A loop phenylalanine is the most distinctive residue of the site examined on the target, an Smr domain-containing protein from Bacillota. The binder was a 124-residue nanobody, numbered sequentially along its chain, and the starting design could not be placed reliably on the target. All structures and outcomes here were computed, and none was measured in an experiment.

Target sequence: MGGTGSVKEVNIKADMPTADAAIRRITYNLNNAKMLGTKVLKIIHGYGSSGTGGKIRIEARRYLGEQKRKGFIRDFIPGEDFSIFDAATRGAFQLCDDLRRDPDLDRHNNGITIVIF

Starting nanobody: QVQLVESGGGLVQAGGSLRLSCAASGRTSSILAMGWFRQAPGKEREFVAAIDGISGRTYYADSVKGRFTISRDNAKNTVYLQMNSLKPEDTAVYYCAAIALIPGDTRGLSSVYWGQGTQVTVSS

Predicted starting complex, target first:
């Protein structure tokens, strides 16, 4: 259920996809979120706890950087920067108040990235 | 594992100045950042200022920019909030906050620690 102030989550790492497949999942979810008026999307991409990781995270953030440069998204916040000391995080609170109570806030969780539309 | 104690609050006339201190103790080497928030009666707790514990970068809420200055004495594990040109709307309980690594956590996760708060009252 998407609504003003809600954080939507998507797990692009499910079933251990290739990096290319994970990026296609991001593309789908960004388009869907934008069509539905979603303000904030949390992408769960993992950080490579098994020793094979990091590639999905790295490629996802590179792709989001491209989407930001194109203006398709307003910004994104790496999970490790998602904190009360982060300017983008503080700005995002005004768009989606539920972020103030998000369990990943101030946790330095590098397995996620927060997308702001 | 991190404890924060605020001091320096009090009653001051509008236009006056006050300096708050926040002394950190315990596992202070795990602190990543420190900052100040405030809460007036009946209102949500709001961000005031922050300082990154590694880079030393400072950040301010628009409402206090140019009037308040946050600083840190790394040797004493203490942060300060110098509040100048105080206004009645600055009246609040001021809380120190720290973000610190969780002891023993292999994923590098951190947590937020709060002080008890110190009252600042600005009379007109």
């Amino acid at each position: 259920m998407g609504g003003t102030g809600s954080v939507k989550e998507v797990n692009i790492k499910a079933d251990m996809p290739t990096a290319d497949a994970a990026i296609r999942r991001i593309t789908y979810n960004l388009n869907n979120a934008k069509m539905l008026g979603t303000k904030v999307l949390k992408i769960i991409h993992g950080y490579g706890s098994s020793g094979t990781g990091g590639k999905i995270r790295i490629e996802a953030r590179r792709y989001l950087g491209e989407q930001k440069r194109k203006g398709f998204i307003r910004d994104f916040i790496p999970g490790e920067d998602f904190s009360i000391f982060d300017a983008a995080t503080r700005g995002a609170f005004q768009l989606c108040d539920d972020l103030r109570r998000d369990p990943d806030l101030d946790r330095h969780n590098n397995g996620i990235t927060i997308v702001i539309f | 594992q991190v404890q924060l104690v605020e001091s320096g609050g009090g009653l001051v006339q509008a236009g006056g100045s006050l300096r708050l201190s926040c002394a950190a103790s315990g596992r202070t080497s795990s602190i990543l950042a420190m900052g100040w928030f405030r809460q007036a009666p009946g209102k949500e707790r709001e961000f005031v200022a922050a300082i990154d514990g590694i880079s030393g970068r400072t950040y301010y809420a628009d409402s206090v920019k140019g009037r308040f200055t946050i600083s840190r004495d790394n040797a004493k594990n203490t942060v300060y909030l110098q509040m100048n040109s105080l206004k009645p709307e600055d009246t609040a309980v001021y809380y120190c906050a720290a973000i610190a690594l969780i002891p023993g956590d292999t994923r590098g996760l951190s947590s937020v620690y709060w002080g008890q708060g110190t009252q600042v009252t600005v009379s007109s």

## Design 1

The Leu109Lys variant was predicted to bind about as well as the starting design. The new CDR3 lysine packed against target Arg107, whereas the leucine had no dependable placement. This contact brought no clear benefit, and leucine was kept.

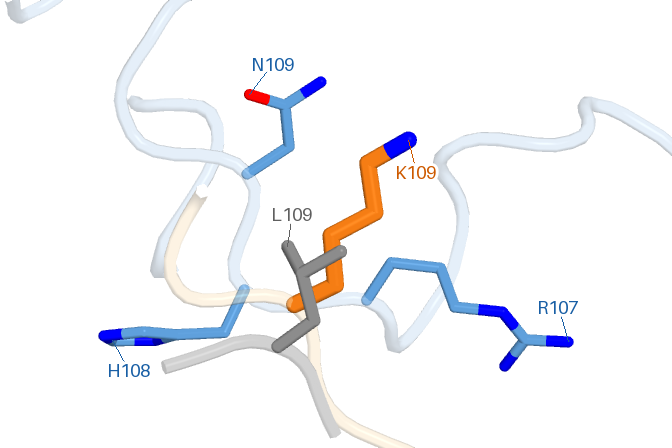
Leu109Lys near target Arg107, His108 and Asn109, with the old side chain gray, the new one orange and target residues blue. The close-ups each come from a single predicted structure, whose polar contacts are dashed; the discussion ignores those that don't recur across predictions.

## Design 2

Grafting Met34Trp/Ala50Phe/Leu109Ser onto the starting design loosened its predicted grip. The substitutions added aromatic bulk to CDR1 and CDR2 and shortened a CDR3 side chain. The binding mode stayed uncertain, so contacts could not explain the decline.

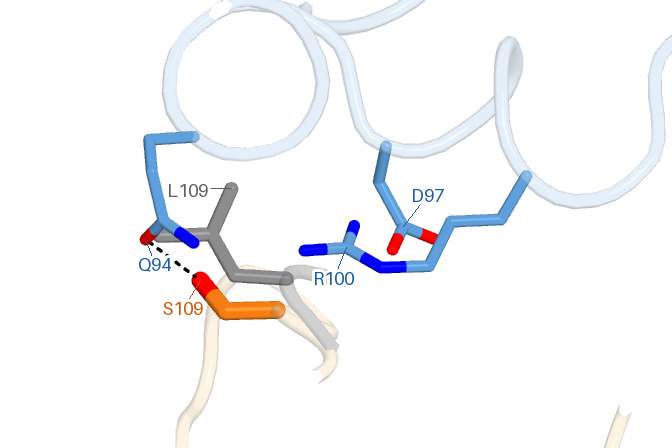
Leu109Ser near target Gln94, Asp97 and Arg100, with the old binder laid onto the new pose.

## Design 3

Leu109Gly appeared unfavorable to binding in the model. No reliable complex emerged, although removing the side chain may have made CDR3 too flexible.

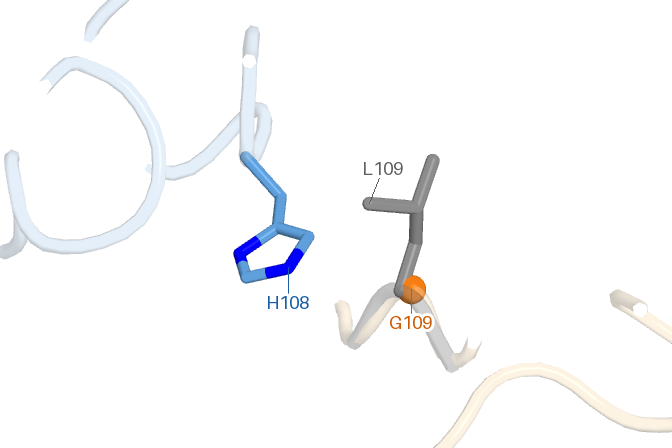
Leu109Gly near target His108, with the old binder laid onto the new pose.

## Design 4

The predicted affinity with Ser111Tyr trailed that of the starting design. An aromatic ring at this CDR3 position left the nanobody without a settled orientation, and the cause of the loss was unclear.

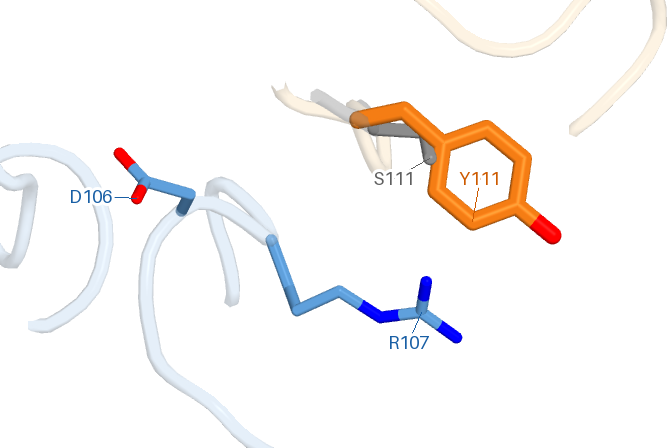
Ser111Tyr near target Asp106 and Arg107.

## Design 5

When Met34Asn/Gly35Leu/Leu109Ile was introduced, modelled binding weakened. The two CDR1 substitutions and the β-branched CDR3 residue gave no trustworthy interface, and their effects could not be separated.

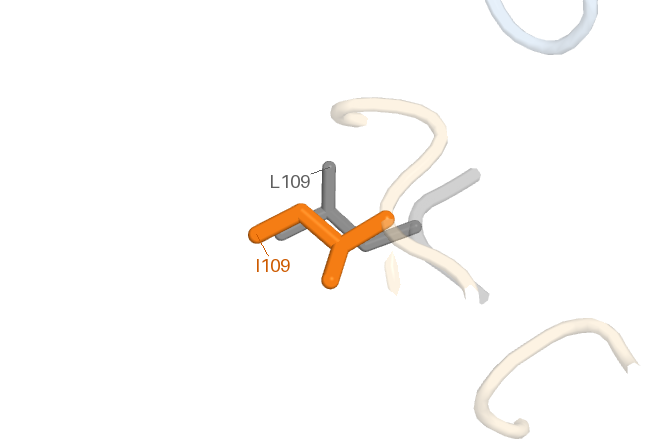
Leu109Ile with the old binder laid onto the new pose and no target residue close enough to draw.

## Design 6

With Ala33Trp/Gly35Leu/Arg107Met, the binder was predicted to bind less tightly. Hydrophobic residues in CDR1 and CDR3 did not settle its placement. Gly35Leu was shared with design 5, but had not been tested alone.

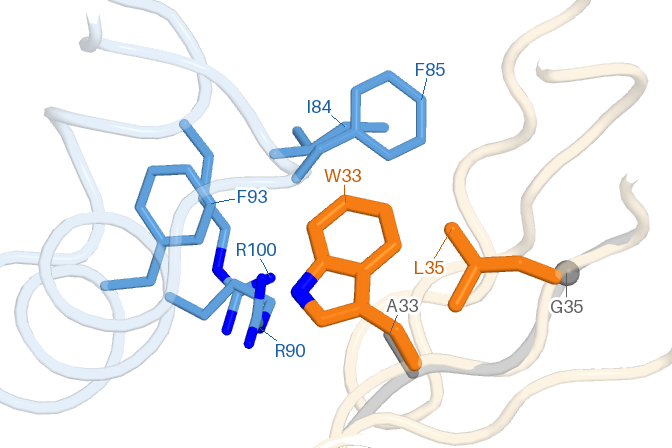
Ala33Trp/Gly35Leu near target Ile84, Phe85, Arg90, Phe93 and Arg100, with the old binder laid onto the new pose.

## Design 7

The Arg107Asn variant was predicted to be roughly equivalent to the starting design. Exchanging this CDR3 charge for a short amide left the complex unresolved, and the starting sequence remained the best design so far.

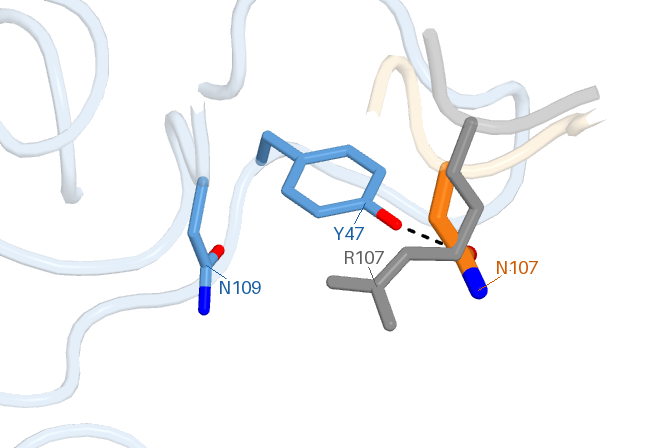
Binder Arg107Asn near target Tyr47 and Asn109.

## Design 8

Grafting Ile99Leu onto the starting design greatly improved its predicted grip. The nanobody now adopted a well-defined pose, with CDR3 Leu99 packed against target Phe85 and Asp106. Leucine and isoleucine have the same size and similar hydrophobicity, so shape was the likely cause: moving the branch away from the backbone may have let the side chain fit against the ring. This became the best design so far.

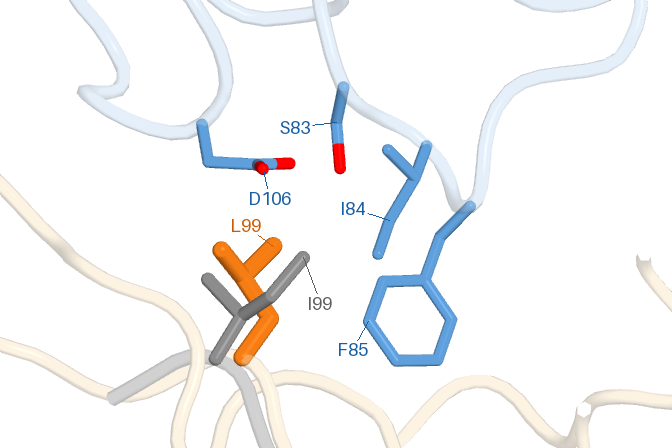
Ile99Leu near target Ser83, Ile84, Phe85 and Asp106.

## Design 9

In the model, Gly35Tyr was strongly unfavorable to binding. CDR1 Gly35 had only grazed target Phe85, and with tyrosine the defined pose was lost. The glycine probably left space that the target ring or neighboring binder residues needed, and it was retained.

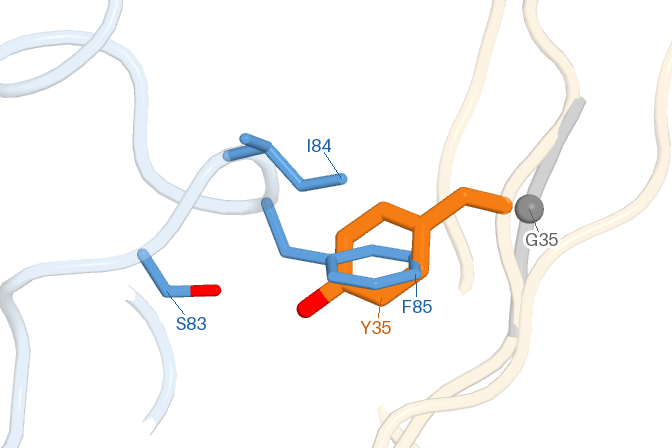
Gly35Tyr near target Ser83, Ile84 and Phe85, with the variant laid onto the earlier design's pose.

## Design 10

The predicted affinity conferred by Ser110Thr/Val112Leu exceeded that of the best design so far. In CDR3, Ser110 had hydrogen bonded to the backbone of target Asp106 and paired its own backbone with that of target Arg107. Thr110 kept both interactions, packed on target His108 and hydrogen bonded to its backbone. Leu112 lay against target Ile84 and Asp106, as valine had.

The added carbon at either position may have tightened the packing, outweighing a lost backbone hydrogen bond between binder Ser111 and target Asp106. Both substitutions were carried forward.

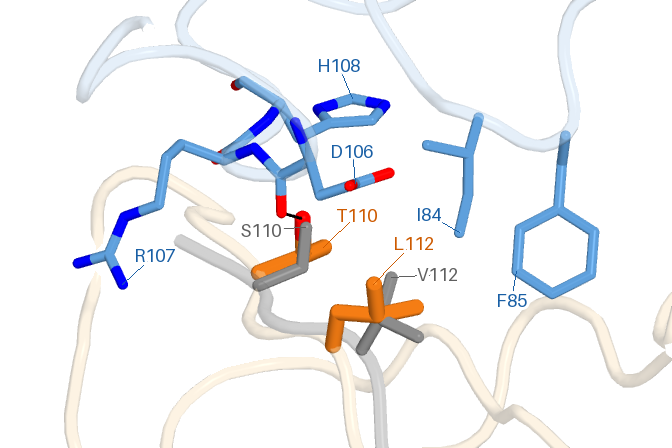
Ser110Thr/Val112Leu near target Ile84, Phe85, Asp106, Arg107 and His108.

## Design 11

When Leu99Ile/Arg107Ser/Leu109Gly was introduced, predicted binding fell sharply. Binder Arg107 had packed on target Tyr47 and hydrogen bonded to target Asn109 and Asn110, while binder Leu109 had rested on target Asn109. Both were shortened, Leu99 reverted to isoleucine, and no reliable pose remained. Design 8 suggested that the reversion mattered, although all three could have contributed.

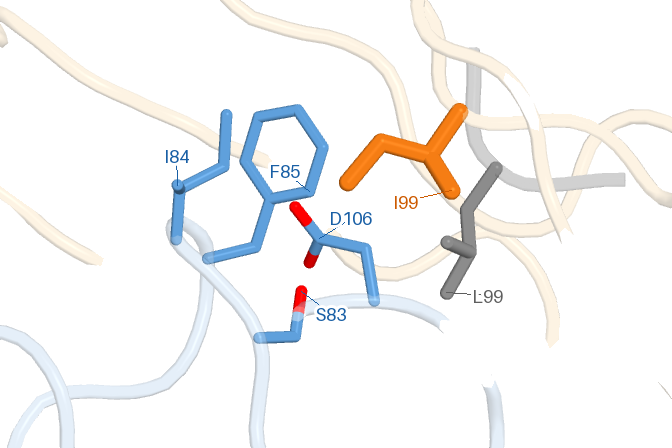
Leu99Ile near target Ser83, Ile84, Phe85 and Asp106.

## Design 12

With Ser111Asn, the modelled binder held the target about as tightly as before. The CDR3 serine had only brushed target Asp106 and Arg107, whereas asparagine hydrogen bonded to that arginine. The bond may merely have replaced one with water, and design 10 remained the best design so far.

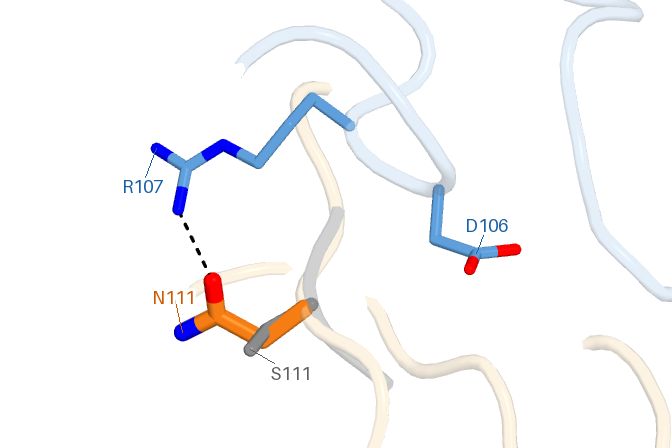
Ser111Asn near target Asp106 and Arg107.

## Design 13

The Ala33Lys/Arg107Gln/Ser111Asn variant was a stronger predicted binder than the best design so far. CDR1 Lys33 packed on target Phe85, as alanine had. Binder Gln107 preserved the packing on target Tyr47 and the hydrogen bonds to target Asn109 and Asn110, suggesting that these needed no positive charge. Asn111 again bonded to target Arg107.

Ser111Asn alone had made little difference, so the gain probably involved the other substitutions or the combination. The long lysine chain may have covered more of the ring, but the contacts did not establish a cause. All three were carried forward.

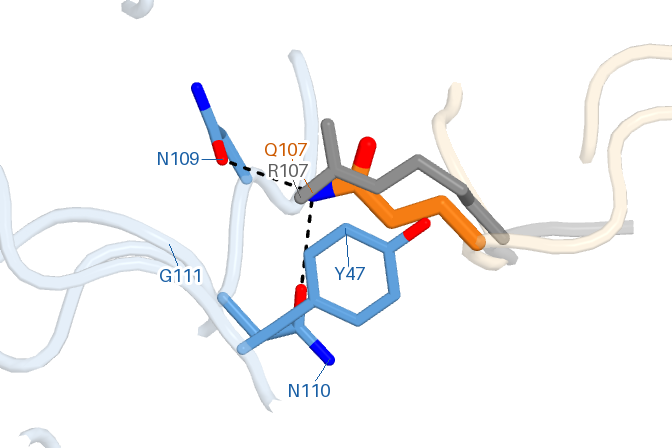
Binder Arg107Gln near target Tyr47, Asn109, Asn110 and Gly111.

## Design 14

Grafting Gly35Asn onto the best design so far greatly loosened its predicted grip. The light touch of glycine on target Phe85 gave way to an unresolved complex. A modest polar side chain had now fared as poorly as tyrosine, implying very little room at this position.

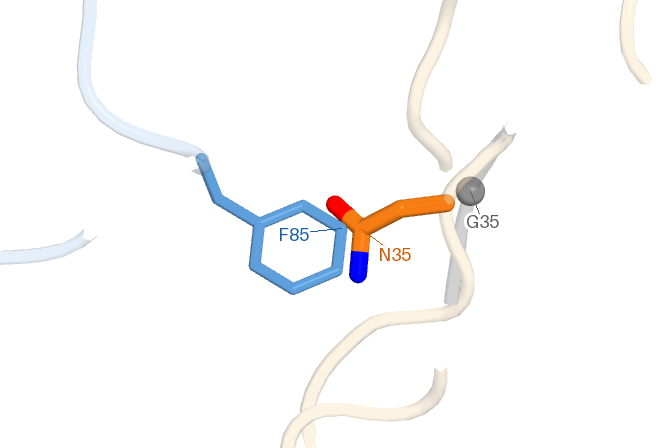
Gly35Asn near target Phe85, with the variant laid onto the earlier design's pose.

## Design 15

Leu32Ile/Leu99Ala/Thr110Ile appeared highly unfavorable to binding in the model. CDR1 residue 32 lost its slight contact with target His108. Ala99 scarcely reached target Phe85 and no longer packed on Asp106. Ile110 kept its main-chain hydrogen bonds and packed along target Asp106 to His108, but lacked the hydroxyl that had bonded to the target backbone.

Binder Leu112 gained contact with target Phe85, apparently without making up for these losses. None of the substitutions was isolated, and none was kept.

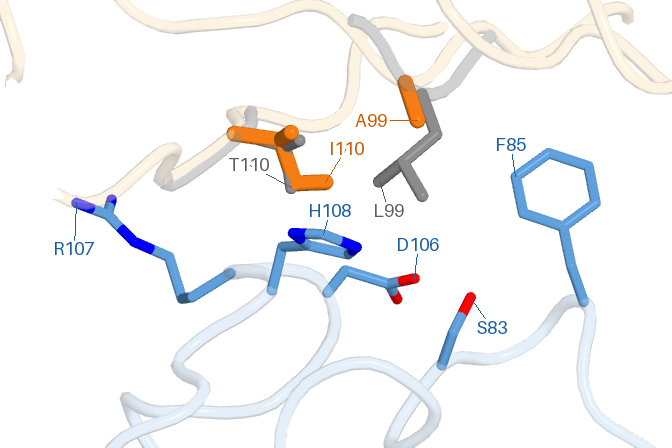
Thr110Ile/Leu99Ala near target Ser83, Phe85, Asp106, Arg107 and His108.

## Design 16

The predicted affinity with Ala98Trp/Leu99Asn/Gly108His trailed that of the best design so far. Despite their bulk, CDR3 residues Trp98 and His108 still only skimmed target Phe85 and His108, respectively. Asn99 stayed against target Phe85 and hydrogen bonded to the backbone of target Asp106.

Elsewhere, binder Leu32 and Leu112 gained packing on target His108 and Phe85, respectively, but Gln107 lost its bonds to both target asparagines. That loss, or a polar residue beside the ring, may have explained the decline, and the set was dropped.

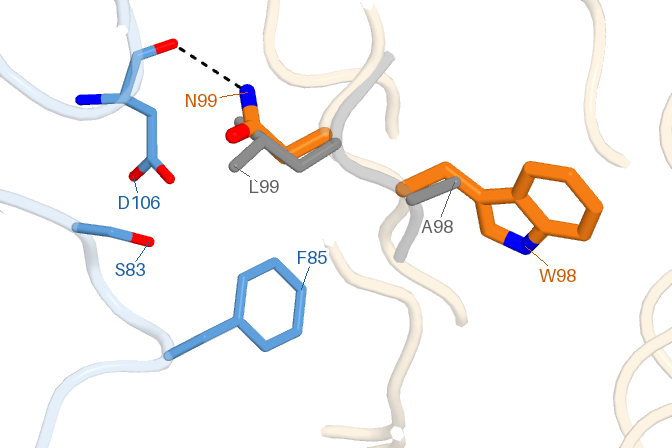
Leu99Asn/Ala98Trp near target Ser83, Phe85 and Asp106.

## Design 17

When Met34Leu/Leu99Glu/Ile102Trp was introduced, modelled binding weakened greatly. Binder residues 34 and 102 remained at the fringes of target Phe85 and Arg107, respectively. Glu99 packed on target Phe85 and hydrogen bonded to target Ser83, but brought a negative charge close to target Asp106. Repulsion was a plausible cause, although the other substitutions could not be excluded.

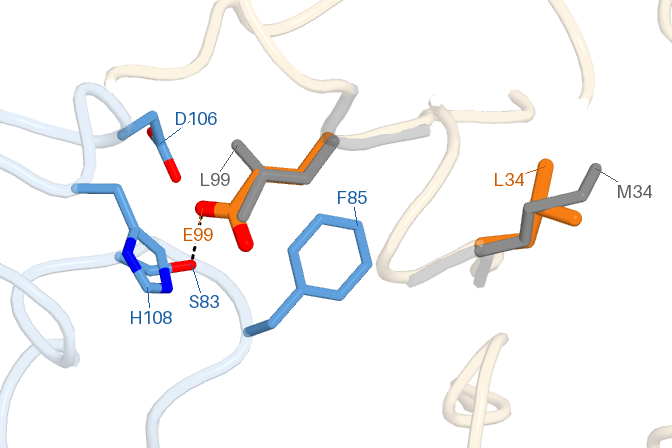
Leu99Glu/Met34Leu near target Ser83, Phe85, Asp106 and His108.

## Final design and target preferences

Design 13 was the best overall, carrying Ala33Lys/Ile99Leu/Arg107Gln/Ser110Thr/Ser111Asn/Val112Leu. It had a confidently modelled interface and was predicted to bind far better than the starting design.

Final nanobody: QVQLVESGGGLVQAGGSLRLSCAASGRTSSILKMGWFRQAPGKEREFVAAIDGISGRTYYADSVKGRFTISRDNAKNTVYLQMNSLKPEDTAVYYCAALALIPGDTQGLTNLYWGQGTQVTVSS

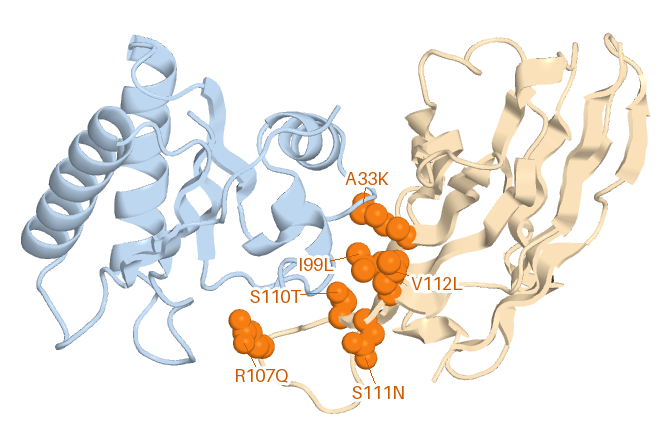
The final complex, with the target pale blue, the binder pale orange and side chains that differ from the start as orange spheres.

The predictions favored nonpolar packing around target Ile84 and Phe85. Binder Leu99, Lys33, Ala50 and framework Phe37 met the ring, while Phe37, Leu112 and framework Trp114 covered the isoleucine. Framework Phe47 packed on Arg90 in a target helix. Leucine at binder position 99 was the clearest preference, since isoleucine was far poorer and designs containing alanine, asparagine or glutamate there all declined.

Along the target loop from Asp106 to Asn110, the predictions favored hydrogen bonding supported by packing. This came from a small hydroxyl-bearing residue at binder position 110, a long polar side chain at 107 that also reached target Tyr47, and leucine at 109. Serine and asparagine both suited position 111. The models argued against adding a side chain at binder Gly35 and, less directly, against stripping the side chain from 109 or placing an acid near target Asp106.